An arginine stood on a short loop of the target, a DUF2116 family Zn-ribbon domain-containing protein from Prolixibacteraceae, and the starting antibody Fv surrounded it with acidic and aromatic side chains. All the structures and binding changes here are a computational model's predictions, and none was observed in an experiment.

The target sequence: MEARKCMECGEPLRGRADQKFCNDLCRNAYNNNKLGKSSNYMRKINRLLKKNHAILRELNPQDKTTAFRSTLEKHGFEFDYHTHLYTTRSGRIYYFVYDQGYSELDNNKFVLVKKEDIL

The starting antibody: VH: EVQLVESGPALVKPTQTLTLTCSFSGFSLSAKGVEVSWIRQPPGKALEWLALISVHENRIYITYSSSLKTRLTISKDTSKSQVVLTMTNMDPVDTATYYCARNFYNDVQLSDYIDLWGRGTLVTVSS VL: QPVLTQPPSASGTPGQRVTISCSGSSSNIGRRDVSWYQQVPGTAPKLLIYGNSDRPSGVPDRFSGSKSATSASLAISGLQSEDEADYYCAATVGIFSDTLVFGGGTKLTVL

Structure prediction before any mutation:
């Protein structure tokens, strides 16, 4: 039988058979590292969404405009990162990053729109 | 050749349900951006939009005036090139000329305008 | 209260230029295109202007439209007696709202 080991520090355990950590410090460190990795990933995605939102807002200070795809690319826009979609009644899909939307046009252009949050 | 014609009762009693039919020809409701609307105009008063219906890829889209939506139903009969409006619980204040109309919607320009109006049908609500 | 505000009346003499205003807000005229309709008494409305300034085929070029911020304007140059009619502006509310709204109408009298 292999000696039971602490899941964080790897030292042998001398307690109950169901014990997984040698003390509360190791348990807390293990749990914090696991939560930290998940939290870091969500922070990465949130930063991408925030960046996209800022780019769209900068390019569309009014309520509607057009922009070239190359302009969005030069600003570092990440086309895969949006919060939701809106499909118009004639079938066009607008991708939204919070209140800022974009939809691809033919000639390597995008129409940019701003959704009003208040009715 | 392109036209819309309204038909229905000229007189309705209070509390009754109004049913109006728009018969159209020379265009398809399933063409991109094409829509049919109902608009009314009380005698001597302003135009008031009531409802619209459109079709995209066999899906039906319907929108109602927010103030009247509990009383309105719009539907299509594709086999007859018709759009039907039903309005419940009619009241004398609903006396108006009712128009059906063709709209165009452009979801890039975000424009929606009426390019063709029917002649209208007067509906009087009187006890 | 109407969402789009027009003067209730306007007048001019033949040959003059007349302008009809339409005041809205950022939720309608500010975001969406304006259209204009002419209604001769006893008849159905007819499209005059769409897309803020575009004329459909058959509408004389003496009719012109413009938009600035949350207001729109219809101008009629070279006024003629047949221009005596009611004029309505219209716009959709919001970016993806499907509610069309009309102004209260302007009765144009040709003196």
């Amino acid at each position: 039988m292999e000696a039971r080991k602490c899941m964080e520090c790897g030292e042998p355990l001398r307690g109950r058979a169901d014990q997984k950590f040698c003390n509360d410090l190791c348990r807390n460190a293990y749990n914090n590292n696991k939560l930290g990795k998940s939290s870091n990933y969500m922070r990465k995605i949130n930063r991408l969404l925030k960046k996209n939102h800022a780019i769209l807002r900068e390019l569309n200070p009014q309520d509607k405009t057009t922009a070239f795809r190359s302009t969005l690319e030069k600003h570092g826009f990440e086309f895969d990162y949006h919060t939701h979609l809106y499909t118009t009644r004639s079938g066009r899909i607008y991708y939204f990053v919070y209140d800022q939307g974009y939809s691809e046009l033919d000639n390597n252009k995008f129409v940019l729109v701003k959704k009003e949050d208040i009715l | 050749e392109v036209q819309l014609v309204e038909s229905g009762p000229a007189l309705v009693k209070p509390t009754q349900t109004l049913t109006l039919t728009c018969s159209f020809s020379g265009f398809s409701l399933s063409a991109k951006g094409v829509e049919v609307s109902w608009i009314r105009q009380p005698p001597g008063k302003a135009l008031e939009w009531l409802a619209l219906i459109s079709v995209h890829e066999n899906r039906i889209y319907i929108t109602y005036s927010s103030s009247l939506k509990t009383r309105l139903t719009i539907s299509k009969d594709t086999s007859k090139s018709q759009v039907v409006l039903t309005m419940t619980n009619m009241d004398p204040v609903d006396t108006a000329t009712y128009y059906c109309a063709r709209n165009f919607y452009n979801d890039v320009q975000l424009s929606d305008y009426i390019d063709l109006w029917g002649r209208g049908t007067l509906v009087t609500v009187s006890s | 209260q109407p969402v789009l505000t027009q003067p209730p009346s306007a007048s001019g003499t033949p040959g003059q230029r007349v302008t009809i205003s339409c005041s809205g807000s950022s939720s309608n005229i500010g975001r969406r295109d304006v259209s204009w309709y002419q209604q001769v008494p006893g008849t159905a409305p007819k499209l005059l202007i769409y897309g803020n300034s575009d004329r459909p085929s058959g509408v004389p070029d003496r009719f012109s439209g413009s938009k600035s911020a949350t207001s729109a304007s219809l101008a009629i140059s070279g006024l003629q007696s047949e221009d005596e009619a009611d004029y309505y502006c219209a716009a959709t509310v919001g970016i993806f709202s499907d509610t069309l709204v009309f102004g209260g109408g302007t009765k144009l009298t040709v003196l």

Numbering runs sequentially along each chain, with H: marking the heavy chain, L: the light chain, and no prefix the target. Our arginine, Arg89, formed salt bridges with H:Glu35, H:Asp112 and L:Asp98, while H:Tyr61 and H:Tyr105 lay against it. Nearby, H:Asp107 held Thr88, Ser90 and Arg92, and the light chain reached toward Asp63 and Glu116.

We began with H:Leu110 to Ile in CDR-H3 and L:Asp98 to Phe in CDR-L3, which ranked about level with the start. Isoleucine kept the packing on Lys64 and added Val113, while phenylalanine gave up a salt bridge and only grazed Arg89. Gain and loss may have cancelled, and neither mutation was kept.

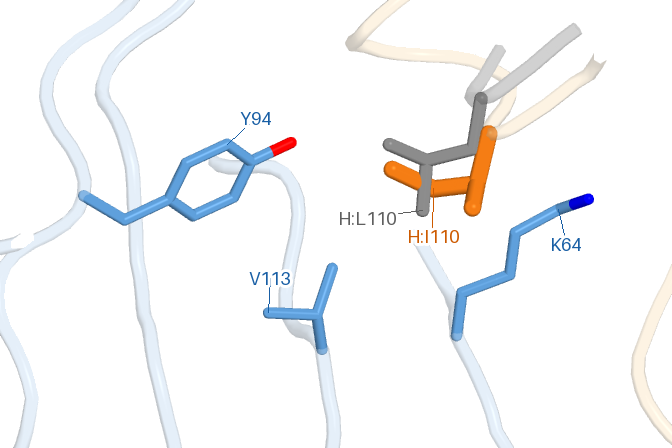
H:Leu110 to Ile near Lys64, Tyr94 and Val113, with the old side chain gray, the new one orange and target residues blue. The close-ups each come from a single predicted structure, whose polar contacts are dashed; the text follows the consensus of the predictions, so the two can differ.

With H:Tyr105 to Phe in CDR-H3 and L:Phe96 to Leu in CDR-L3, predicted affinity decreased. The tyrosine had rested on Arg89 and Ser90, and L:Phe96 on a largely aromatic patch including Tyr86, Tyr94 and the target's own Phe96. The variant could not be placed confidently, so its contacts offered no explanation.

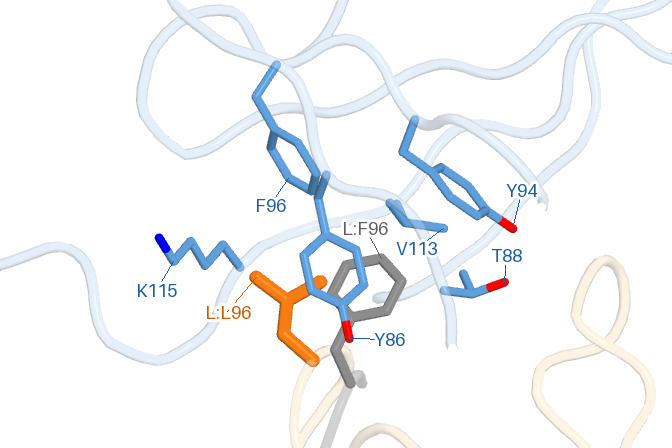
L:Phe96 to Leu beside the target's Tyr86, Tyr94 and Phe96.

H:His56 to Asn, in CDR-H2, left the modelled interaction essentially unchanged. Asparagine preserved the hydrogen bond to the Ser90 backbone but lost the packing on Gly91, suggesting that this contact was dispensable here. The start remained the running best.

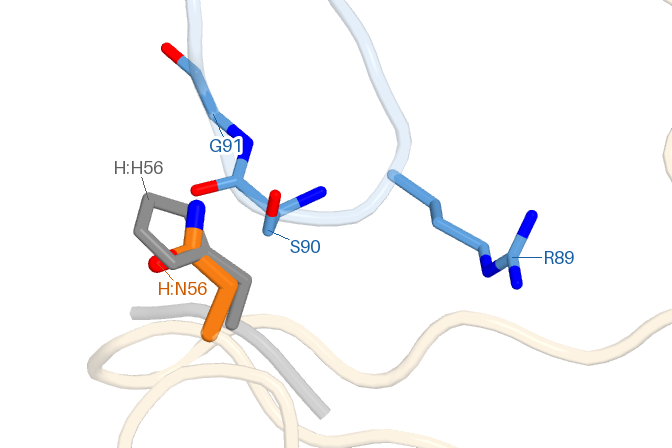
H:His56 to Asn beside Ser90 and Gly91.

H:Asn103 to Thr, in CDR-H3, ranked better and became the running best. Neither residue touched the target steadily, but the neighbours shifted. H:Tyr105 gained Thr88, H:Val108 traded Arg92 for Val111, and H:Gln109 added a hydrogen bond to Lys64, while H:Asp107 lost some of its own. The branched threonine may have acted by reshaping the loop.

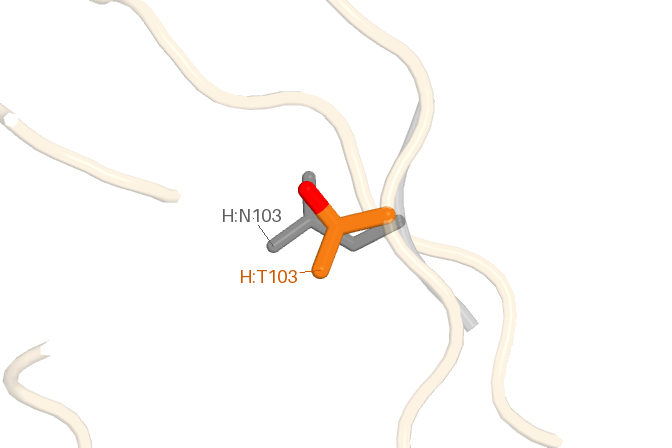
H:Asn103 to Thr, with no target residue close enough to be drawn.

Next came H:Tyr61 to Leu in CDR-H2 and H:Asp112 to Gly in CDR-H3, and the modelled interaction got weaker. Leucine still packed on Arg89, but glycine offered nothing in place of the salt bridge. Losing either a ring or a polar partner for the arginine could have been responsible.

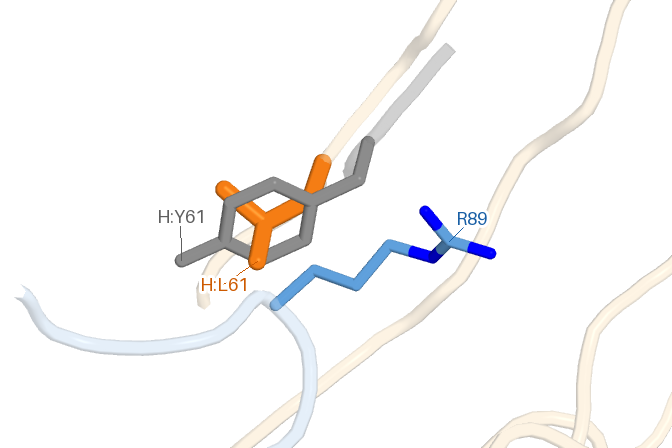
H:His56's CDR-H2 neighbour at position 61, changed from Tyr to Leu, beside Arg89.

H:His56 to Ser with L:Phe96 to Ile also ranked worse. Serine hydrogen-bonded to the Ser90 backbone and left Gly91, much as asparagine had. Isoleucine kept Tyr86 but exchanged the target's Phe96 for Lys115. That made the missing light-chain ring a plausible cause, though it was not tested alone.

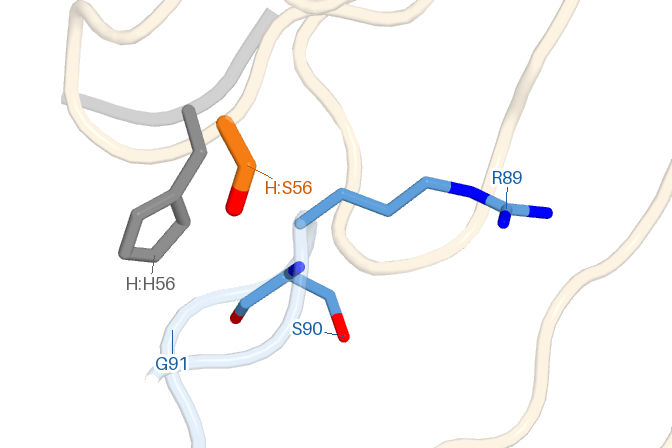
H:His56 to Ser near Arg89, Ser90 and Gly91.

Predicted affinity fell for H:Tyr105 to Thr with L:Phe96 to His. Threonine hydrogen-bonded to Arg89 but no longer covered Thr88 and Ser90, and H:Asp107 lost its bond to Ser90. Histidine retained the aromatic contacts and added Lys115, so the reduced coverage of the arginine's loop may have been the cost.

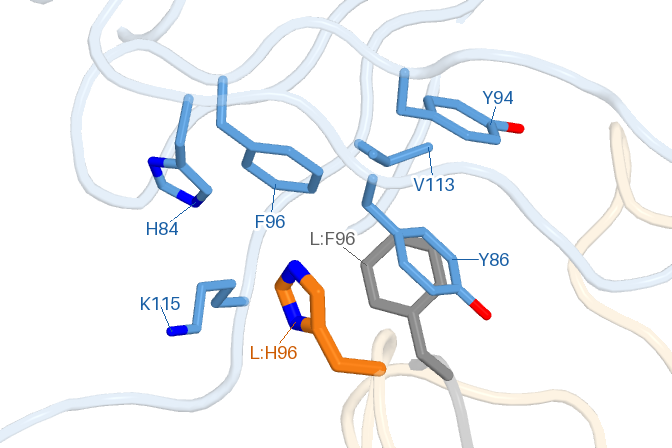
L:Phe96 to His near the target's Tyr86, Phe96 and Lys115.

H:Val108 to Pro in CDR-H3, together with L:Phe96 to Trp, ranked far worse. Valine had fitted against hydrophobic Leu105 and Val111. Proline restricts the backbone and tryptophan needs more room than phenylalanine, but no reliable pose emerged, so either explanation remained a guess.

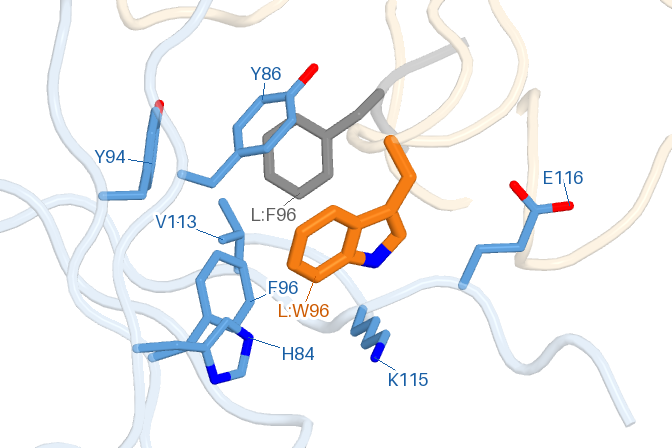
L:Phe96 to Trp near the target's Tyr86, Tyr94, Phe96 and Val113.

With H:His56 to Tyr and L:Phe96 to Tyr, the modelled interaction got stronger, and both were carried forward. H:Tyr56 lay on Ser90 and Gly91 as histidine had, whereas L:Tyr96 left the aromatic patch and merely brushed Leu119. In CDR-L1, L:Arg31 switched its salt bridge from Asp63 to Asp117 and gained a backbone hydrogen bond to Lys64. The benefit may have come from this repositioning, and neither tyrosine could be credited alone.

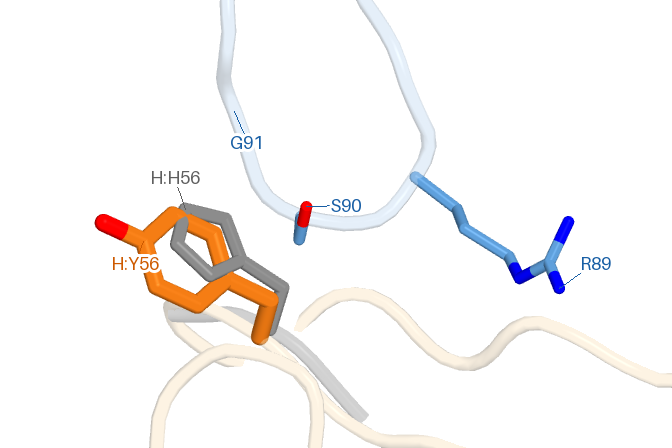
H:His56 to Tyr beside Ser90 and Gly91.

H:Asp107 to Pro and H:Gln109 to Ser, both in CDR-H3, decreased predicted affinity. Proline kept the packing and the backbone bond to Tyr94, but lost the hydrogen bond to Ser90 and the salt bridge with Arg92. Position 109 hardly reached Lys64 before or after, so the missing carboxylate was the likelier cause.

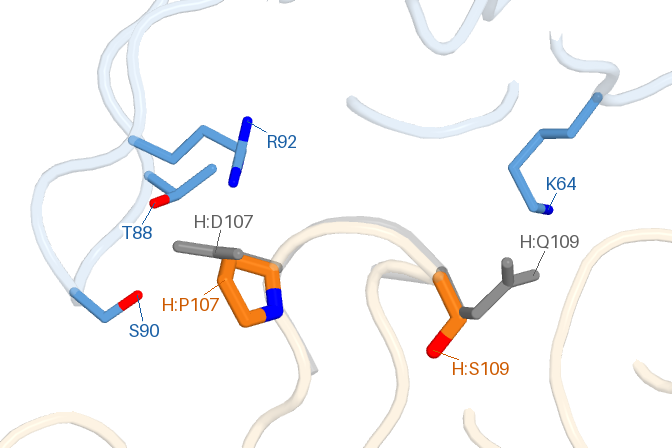
H:Asp107 to Pro and H:Gln109 to Ser near Lys64, Thr88, Ser90 and Arg92.

For H:Glu35 to Val in CDR-H1 and L:Ser27 to Gly in CDR-L1, the modelled interaction got much weaker. Short, nonpolar valine could not replace the salt bridge to Arg89, probably leaving that charge poorly compensated. The serine had made no steady contact, although L:Arg31, in the same loop, now lost its links to Lys64 and Asp117.

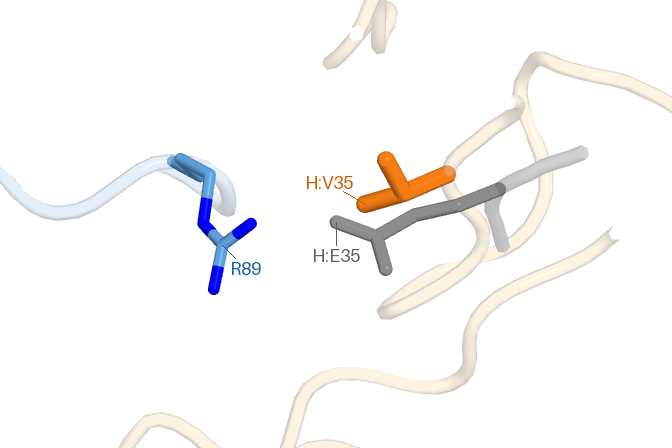
H:Glu35 to Val beside Arg89.

H:Tyr56 to Trp with H:Tyr61 to His made no appreciable difference to the ranking, and the running best stood. Tryptophan kept Ser90 while losing Gly91, and histidine still packed on Arg89. Other rings were apparently tolerated at these positions, at least together.

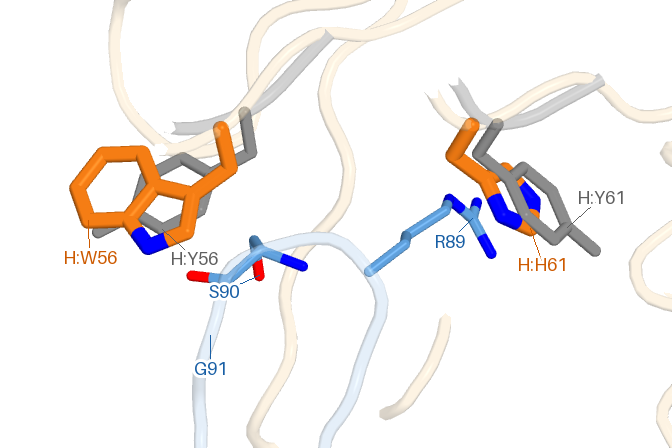
H:Tyr56 to Trp and H:Tyr61 to His near Arg89, Ser90 and Gly91.

H:Tyr56 to Leu with H:Gln109 to Trp brought a large decrease in predicted affinity. Leucine retained only Ser90. Tryptophan spread over Lys64, Thr65, Thr66 and Val111, where glutamine had scarcely made contact, and L:Arg31 lost its backbone bond to Lys64. The bulky ring may have disturbed the fit, but the added packing did not itself explain the loss.

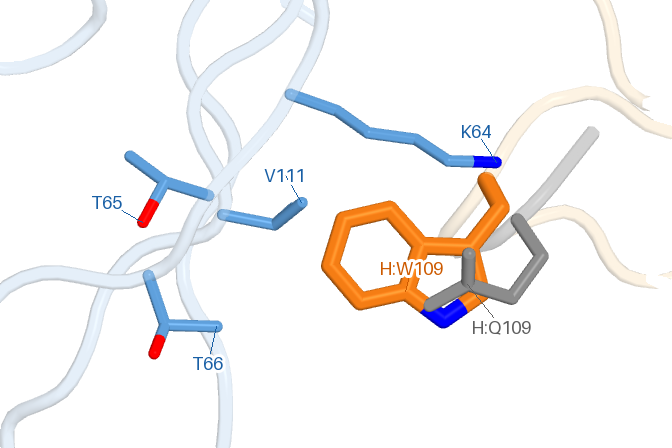
H:Gln109 to Trp near Lys64, Thr65, Thr66 and Val111.

We then saw H:Asp112 to Thr with L:Gly94 to Leu in CDR-L3, and predicted affinity increased, giving a new running best. Threonine replaced the salt bridge with a hydrogen bond to Arg89, which glycine at this position had not supplied. Where L:Gly94 had just skimmed Glu116, leucine packed on Asp117, Ile118 and Leu119. Covering this partly hydrophobic tail plausibly outweighed the lost charge pairs, which included L:Asp98 with Arg89.

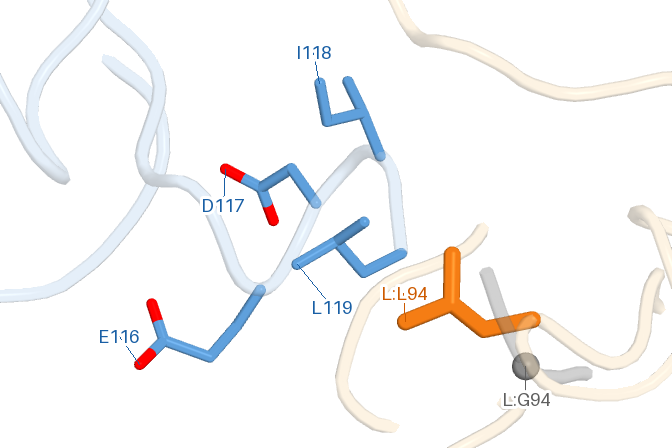
L:Gly94 to Leu beside Asp117, Ile118 and Leu119.

L:Val93 to Asp and L:Ser97 to Gly, both in CDR-L3, ranked better and were kept. Neither original residue had a steady target contact, and afterwards there was only a faint touch between L:Gly97 and Leu119. The contacts did not account for the gain, which might reflect the loop's preferred shape.

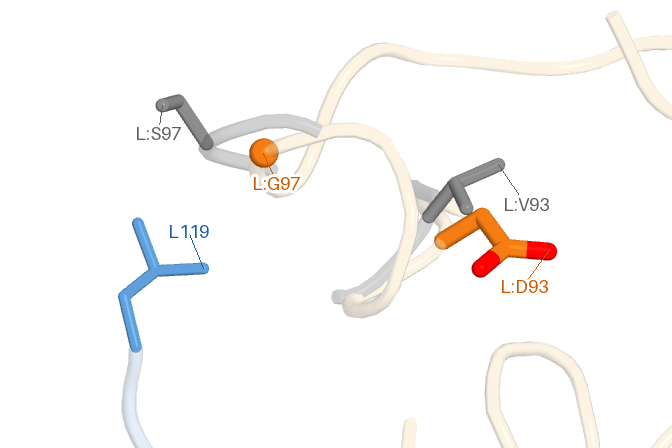
L:Val93 to Asp and L:Ser97 to Gly near Leu119.

H:Tyr61 to Glu with L:Arg31 to Thr made the modelled interaction far weaker. Despite its complementary charge, glutamate barely reached Arg89, on which the tyrosine had packed. Threonine lost the Asp117 salt bridge, the Glu116 packing and the backbone bond to Lys64, and L:Leu94 slipped off Ile118. Both ends of the interface seemed to have loosened.

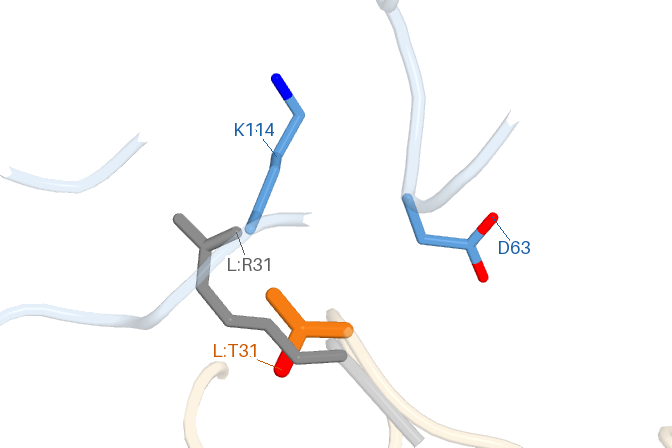
L:Arg31 to Thr near Asp63 and Lys114, with the old binder laid onto the new pose.

L:Arg31 to Lys with L:Leu94 to Tyr ranked worse. Lysine kept the links to Asp117 and Lys64 and added a salt bridge with Asp63, but no longer packed on Glu116. Tyrosine touched Glu116 and Leu119 while giving up Asp117 and Ile118. Since the charge pairing survived, poorer packing on the tail was a reasonable suspect.

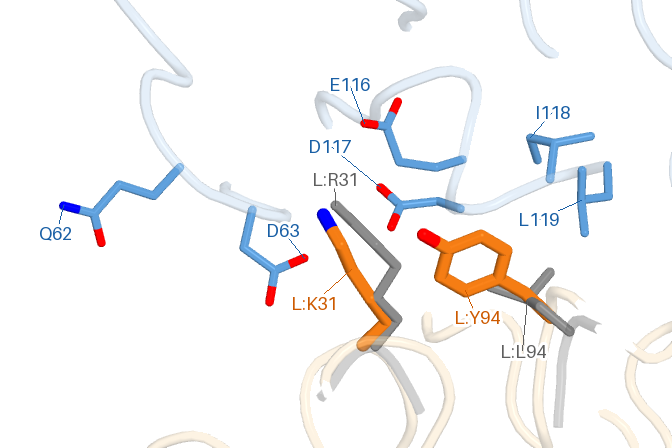
L:Arg31 to Lys and L:Leu94 to Tyr near Asp63, Glu116, Asp117, Ile118 and Leu119.

The overall best therefore carried H:His56 to Tyr, H:Asn103 to Thr, H:Asp112 to Thr, L:Val93 to Asp, L:Gly94 to Leu, L:Phe96 to Tyr and L:Ser97 to Gly. It ranked far better than the start, and its interface was predicted with confidence.

Its sequence: VH: EVQLVESGPALVKPTQTLTLTCSFSGFSLSAKGVEVSWIRQPPGKALEWLALISVYENRIYITYSSSLKTRLTISKDTSKSQVVLTMTNMDPVDTATYYCARTFYNDVQLSTYIDLWGRGTLVTVSS VL: QPVLTQPPSASGTPGQRVTISCSGSSSNIGRRDVSWYQQVPGTAPKLLIYGNSDRPSGVPDRFSGSKSATSASLAISGLQSEDEADYYCAATDLIYGDTLVFGGGTKLTVL

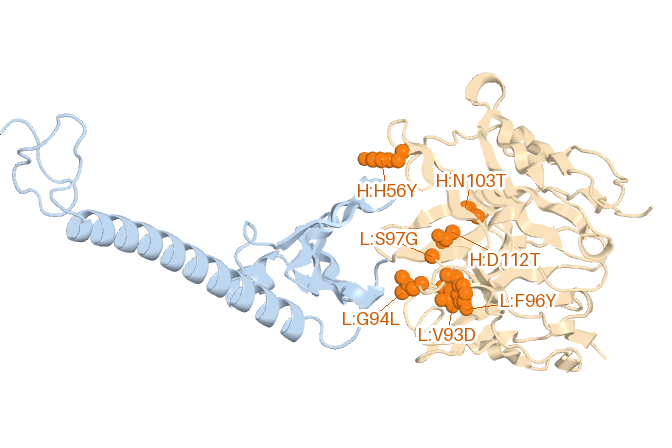
The whole final complex, with the target pale blue, the binder pale orange and side chains that differ from the start as orange spheres.

So what did this target want? Bearing in mind that most mutations came in pairs, the predictions favored enclosing Arg89 with an acid at H:35, rings at H:61 and H:105, and a hydrogen-bonding side chain at H:112. Alongside, they favored tyrosine at H:56 over Ser90 and Gly91, aspartate at H:107 for Ser90 and Arg92, and a compact hydrophobic residue at H:108 against Leu105 and Val111. At the tail, they favored arginine at L:31 for Glu116 and Asp117, and leucine at L:94 against Ile118 and Leu119. Residues with little direct contact also counted, with threonine preferred at H:103 and the combination of L:Asp93 and L:Gly97 in CDR-L3.

The predictions argued against removing the charges at H:35, H:107 or L:31, putting proline at H:107 or H:108, crowding H:109 with tryptophan, or replacing the ring at L:96 with an aliphatic side chain.